The binder, a nanobody, covers a largely hydrophobic surface of a plasmid stabilization protein from Alphaproteobacteria, where a short strand lies beside helices and a few polar and charged side chains sit among the nonpolar ones. All structures here are computed, as is every verdict on whether a swap strengthens, weakens or maintains binding; nothing is measured.

Target sequence: MTTPLPVIITPNAADDLTASWTYLRDRNPRAADEWLAGIRDTILDLGTMPEAHPIAPESREFDLAVRRALYGKATRWRIYFAVIDGAVRVLHVRHGRRSDWQP

Starting binder: EVQLVESGGGVVQPGGSLRLSCAASGSTSGINDMYWYRQAAGIERELIATISRRGDTKYVDSVKGRFTISRDNSENTMYLQMNSLRAEDTGLYYCAAFYVYRVDFGVYWGQGTLVTVSS

This is the structural model for those sequences.
């Protein structure tokens, strides 16, 4: 059994989480609460076997192994992260209708 | 843990002004965006203004040009300057903060301050 890597939310990912919650809360407060709980669990779980997650197509542009985890109904939420210096760094959280994590 | 306390509510005539304050205490280093919401009787709580950690602001149309949100990060306090108040601005005003520290994230709410606009 390996100890999970620490998970760190970067400033960009914090801004993504904040914006996403605001958008969801405006539409359905109960769904926003459920989303927060579920995405937190998904993000925390990234510390366990992080390299089992597929490399995101977007990573080919930057010579960095950016990986992607999915969350939510129809897996519409995408969590982009990389393993850097022994930690999982969450880089962005995006809804599935965005084309790239670099707008 | 973060605690938010609103103040500055009161009774004012139409056309008047009020300044609301929201003081944050506790583990405030994780506060990201802050918000003002309001709730009129029989209506769901609605977002009226947002301010980011960097000072970027957004307003709903019904308050644009009349309300100004600001924050003082050194005092962990957010403000709402409300000018040209109207009867429809009456309600309970809540501050909220989105918190992110490591993997711990979520929202904190104040208990509200009452604003009454009447003659």

Residues are numbered sequentially along each chain, not by an antibody scheme. Each step makes one swap in the current lead, the best design so far, and is compared with it.

## Step 1: V100->Y

Binder V100, in the CDR3 loop, rests against target I9 and A14, between strand and helix. With tyrosine in its place, predicted binding is far weaker. The complex cannot be modelled reliably, but a plausible reading is that the ring is too large for the space valine occupies.

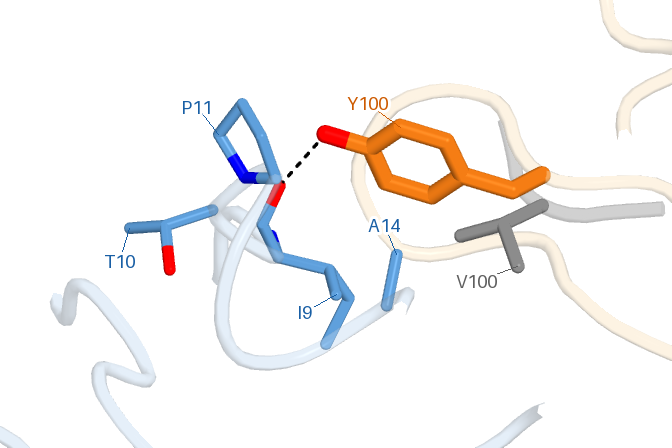
V100->Y with target I9, T10, P11 and A14; in close-ups the old side chain is gray, the new one orange and target residues blue. The close-ups each come from a single predicted structure, whose polar contacts are dashed; only those that persist from model to model count as bonds in the text.

## Step 2: F105->D

Binder F105, also in CDR3, touches target I9, L17, L36, I39, R40 and I43. The aspartate variant is predicted to bind far worse, and its placement is uncertain. A short, charged side chain would probably leave this mostly nonpolar pocket unfilled and be costly to bury.

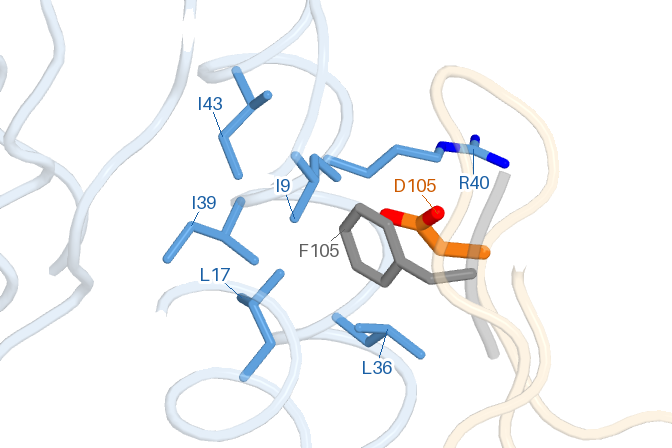
F105->D among target I9, L17, L36, I39, R40 and I43.

## Step 3: D33->I

In CDR1, binder D33 lies against target T18. The modelled interface improves with isoleucine, and this variant becomes the current lead. I33 still touches T18, while binder R102 gains a backbone-to-backbone hydrogen bond with target I9. Removing a negative charge may help, since a carboxylate pays to shed water at an interface.

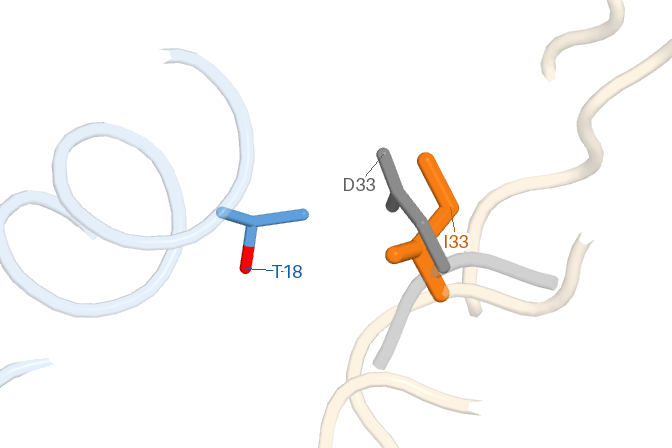
D33->I beside target T18.

## Step 4: D104->F

Binder D104 sits in CDR3 without a lasting target contact. The phenylalanine variant is predicted to bind more tightly, and the swap is carried forward. F104 has no steady partner either, but neighbouring binder V103 gains a backbone hydrogen bond to the backbone of target V7. The effect may be indirect, settling the loop along the target's strand.

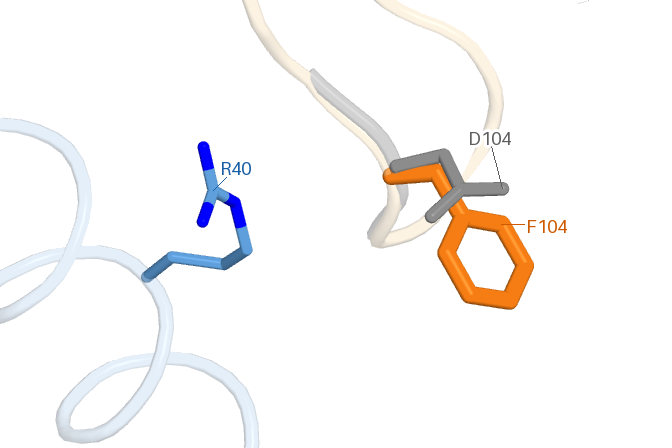
D104->F near target R40.

## Step 5: F104->Y

Tyrosine adds a hydroxyl to binder F104, which has no persistent contact with the target. Predicted binding is about the same, so the current lead keeps F104. Y104 also stays free of steady contacts, suggesting that the hydroxyl has little to gain or disturb.

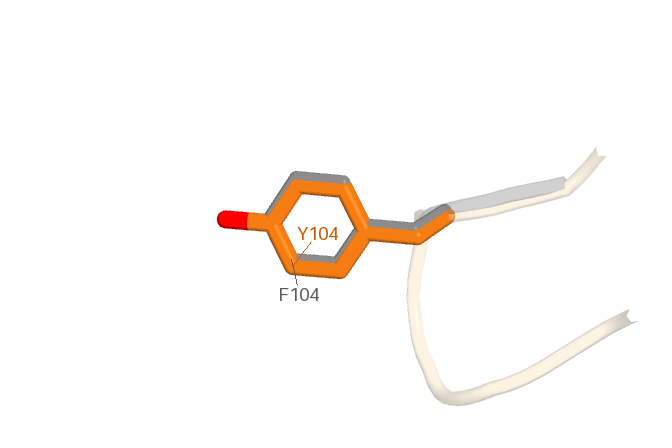
F104->Y, with no target residue close enough to be drawn.

## Step 6: F98->V

Binder F98, in CDR3, nestles among target L17, T18, W21 and L36 on the helices. Valine is predicted to be severely damaging. No dependable arrangement of the complex emerges; the short, branched side chain presumably cannot reach across the patch that the ring covers.

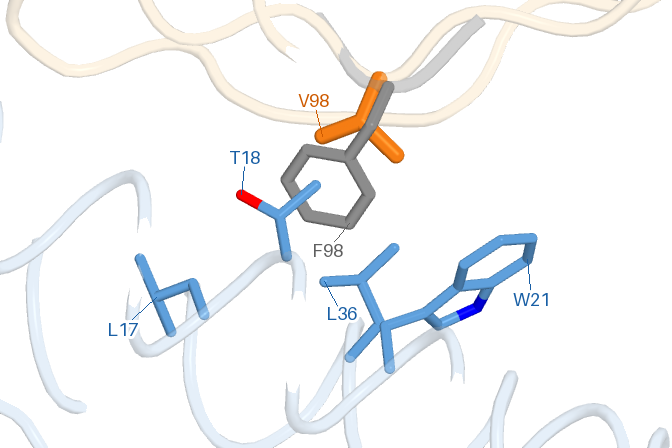
F98->V with target L17, T18, W21 and L36.

## Step 7: F98->L

Leucine now replaces the same binder ring, which meets target L17, T18, W21 and L36. Predicted binding is much weaker, again without a trustworthy model of the complex. Leucine is hydrophobic and longer than valine, so the site seems to need the size or flat shape of a ring as well as a nonpolar surface.

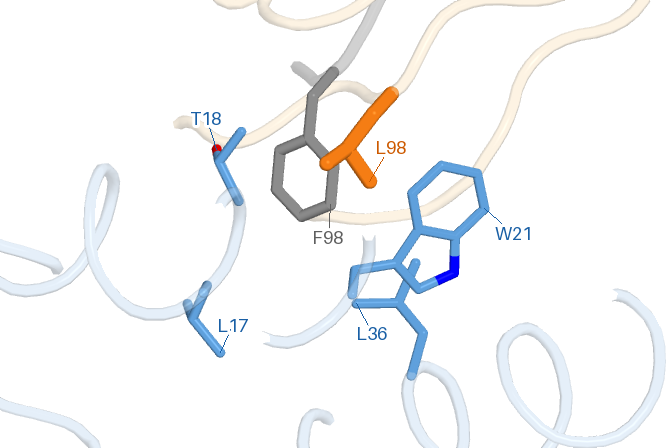
F98->L facing target L17, T18, W21 and L36.

## Step 8: V103->I

Binder V103, in CDR3, touches target V7 and L44 and pairs its backbone with that of V7. With isoleucine, the modelled interface deteriorates. I103 still touches both residues and also reaches target I43, but the backbone hydrogen bond is gone. The extra bulk may nudge the loop out of position, outweighing the added contact.

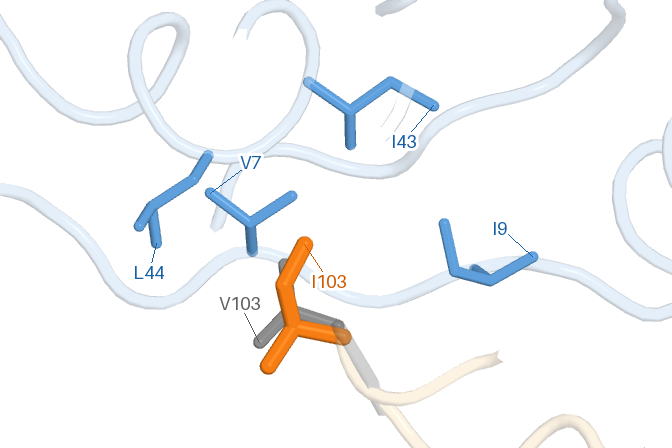
V103->I alongside target V7, I9, I43 and L44.

## Step 9: V100->I

This swap adds one carbon to binder V100, where it meets target I9 and A14. The variant is predicted to bind far more weakly. I100 keeps both contacts, yet binder N32 loses its hydrogen bond to target D15, and binder R102 and V103 lose their backbone bonds to target I9 and V7. Together with the tyrosine result, this suggests a tight space in which extra bulk pushes nearby parts of the binder away.

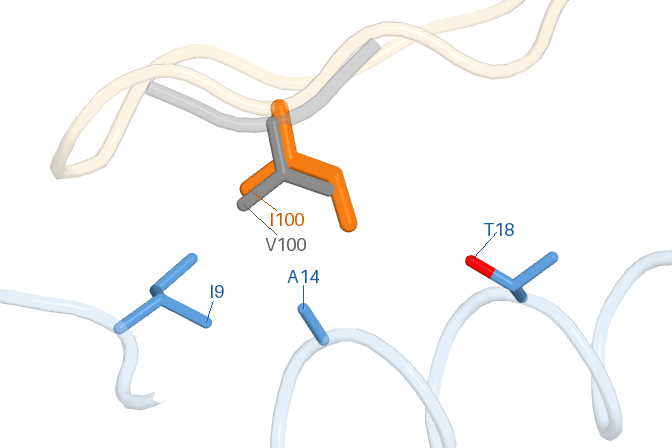
V100->I with target I9, A14 and T18.

## Step 10: V107->F

Binder V107, late in CDR3, leans on target W21. Phenylalanine here makes predicted binding far weaker, and the binder can no longer be placed with confidence. Crowding is a likely cause, since binder Y35, F98 and W109 already surround that tryptophan.

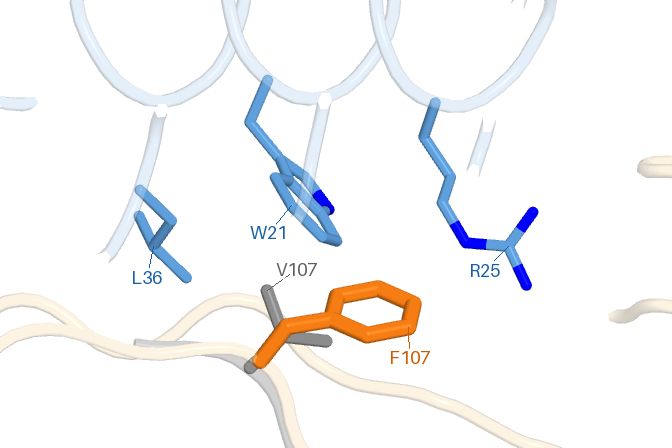
V107->F near target W21, R25 and L36.

## Step 11: I33->A

Binder I33, introduced in step 3, contacts target T18. The alanine variant is predicted to bind better and becomes the current lead, with F104 retained. A33 only grazes T18, but adjacent binder N32 now lies against target A14 and hydrogen-bonds to its backbone. Aspartate, isoleucine and alanine together suggest that a small, uncharged residue suits this position, perhaps by letting N32 move closer.

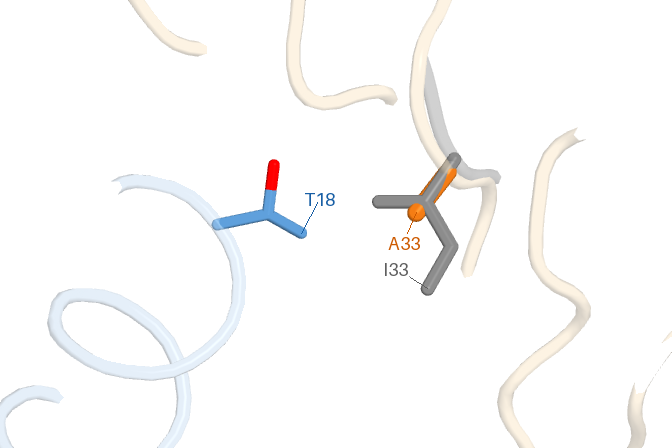
I33->A next to target T18.

## Step 12: V103->N

Polar asparagine replaces binder V103, which contacts target V7 and L44 and shares a backbone hydrogen bond with V7. The swap is predicted to be tolerated, with no clear gain, so V103 stays. N103 touches both residues but lacks the backbone bond. Losing that bond therefore seems insufficient to explain the isoleucine result; size or shape may matter more here than polarity.

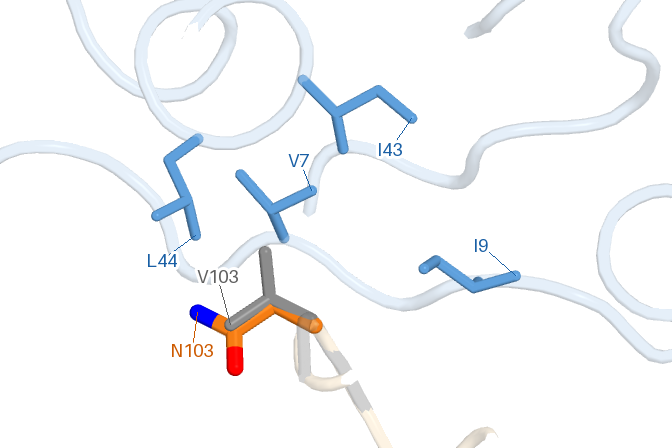
V103->N with target V7, I9, I43 and L44.

## Step 13: F105->D

The swap from step 2 is now made in a lead carrying A33 and F104. Binder F105 touches target I9, L17, L36, I39, R40 and I43, and its backbone hydrogen-bonds to R40. Aspartate is again predicted to be severely damaging, leaving no reliable structure. The gains elsewhere apparently cannot make up for losing this ring.

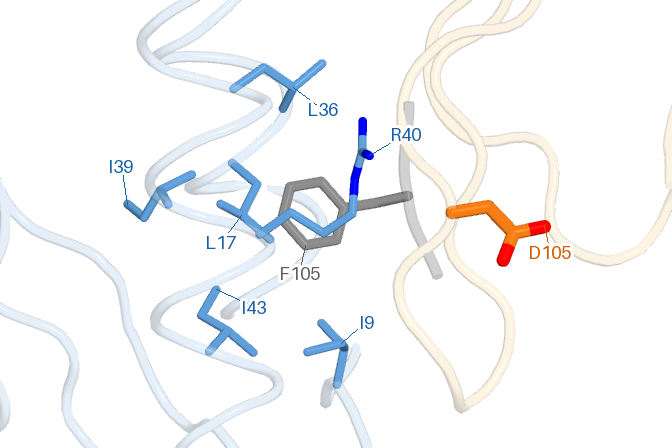
F105->D surrounded by target I9, L17, L36, I39, R40 and I43.

## Step 14: F105->Y

Tyrosine puts a hydroxyl on the tip of binder F105, within the pocket formed by target I9, L17, L36, I39, R40 and I43. The modelled interface deteriorates sharply. Y105 hydrogen-bonds to the backbones of L36 and R40 but no longer touches I39 or I43. Binder N32 also loses its bond to the backbone of target A14, as binder V103 does with target V7. The hydroxyl probably forces the ring to sit differently, at a cost its new bonds do not repay.

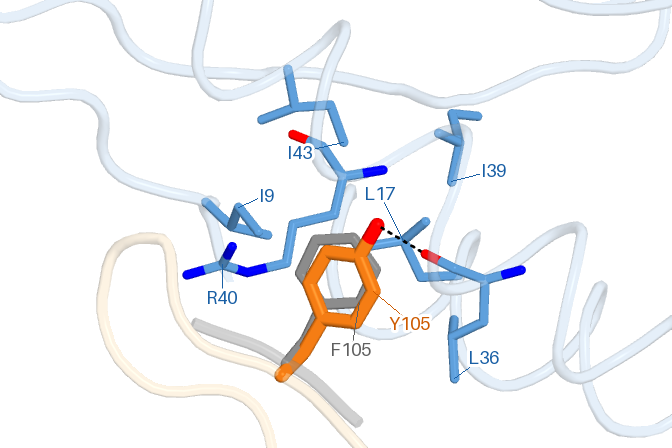
F105->Y among target I9, L17, L36, I39, R40 and I43.

## Step 15: F98->S

Small, polar serine takes the place of binder F98 against target L17, T18, W21 and L36. This variant is predicted to bind far worse. S98 touches only T18, to which it hydrogen-bonds. Binder F105 picks up target T18 and W21 while losing I9, I39 and its backbone bond to R40, and binder F104 now meets R40. F105 appears to slide toward the vacancy, so removing one ring may compromise the other's site too.

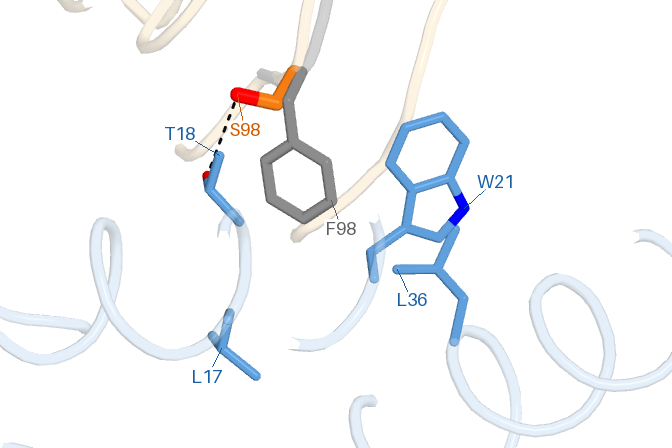
F98->S with target L17, T18, W21 and L36.

## Step 16: Y35->A

Binder Y35, in CDR1, lies against target W21 and T22 and hydrogen-bonds to T22. Predicted binding is weaker with alanine, though the drop is smaller than for the F98 swaps. A35 makes no lasting contact, and added packing between binder R53 and target D15 does not seem to compensate. Tyrosine likely suits this spot by offering a ring to the tryptophan and a hydroxyl to the threonine.

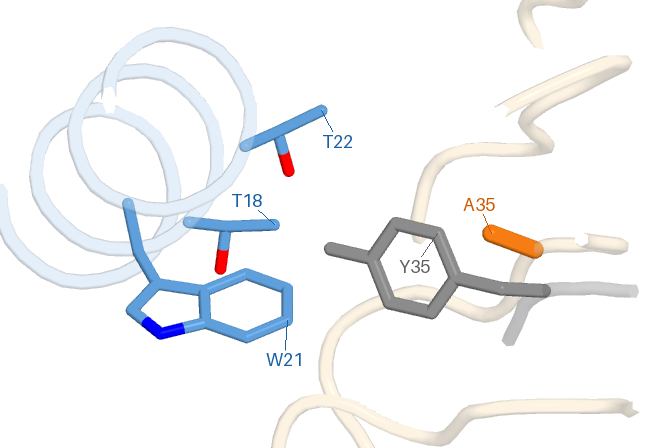
Y35->A beside target T18, W21 and T22.

## Step 17: R53->N

In CDR2, binder R53 touches target P11 and forms a salt bridge with target D15. With asparagine, predicted binding is essentially unchanged, and the current lead keeps R53. N53 has no steady target contact, so the contacts alone do not explain the result. One possibility is that the salt bridge adds little because water competes for both charges.

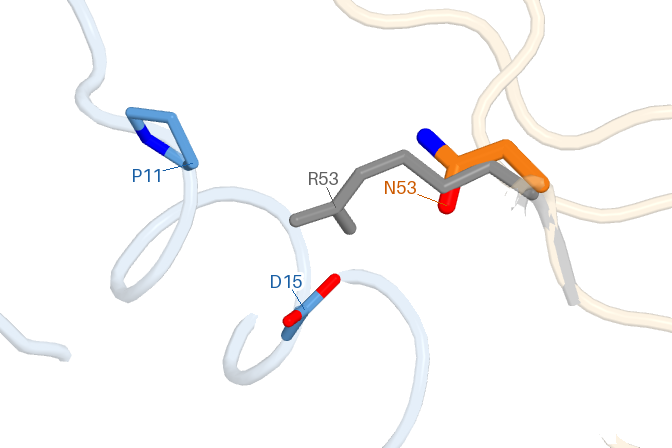
R53->N near target P11 and D15.

## The resulting design

The best design overall is the lead from step 11. It differs from the start by D33->A and D104->F and is predicted to bind far better.

Final binder: EVQLVESGGGVVQPGGSLRLSCAASGSTSGINAMYWYRQAAGIERELIATISRRGDTKYVDSVKGRFTISRDNSENTMYLQMNSLRAEDTGLYYCAAFYVYRVFFGVYWGQGTLVTVSS

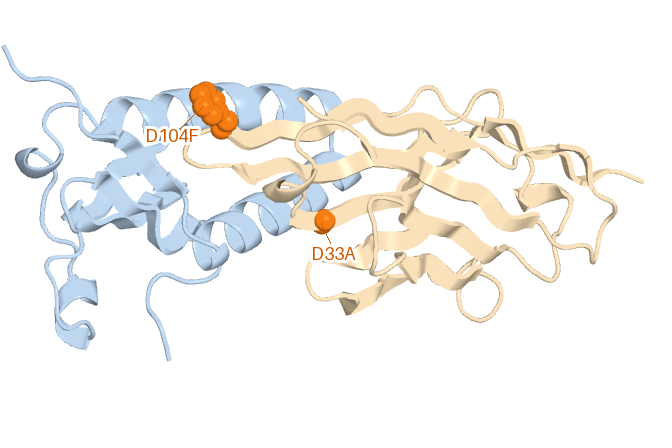
The whole final complex, with the target pale blue, the binder pale orange and the changed side chains, A33 and F104, as orange spheres.

## What this target wants from a binder

The predictions favor phenylalanine at binder positions 98 and 105, the first against target L17, T18, W21 and L36, the second in the neighbouring pocket reaching I9, I39 and I43. They favor a compact valine at 100 and 107, and tyrosine at 35 against target W21 and T22. Around this core, the backbones of binder R102 and V103 pair with the target's strand, while binder N32 hydrogen-bonds to target A14, D15 and T18.

A small, uncharged residue at binder position 33 and an aromatic one at 104 are predicted to be advantageous, apparently by helping their neighbours make contact, and asparagine is tolerated at 53 and 103. The models argue against aspartate at 33, 104 or 105, a hydroxyl on the ring at 105, smaller side chains at 35 or 98, and larger hydrophobic ones at 100, 103 or 107.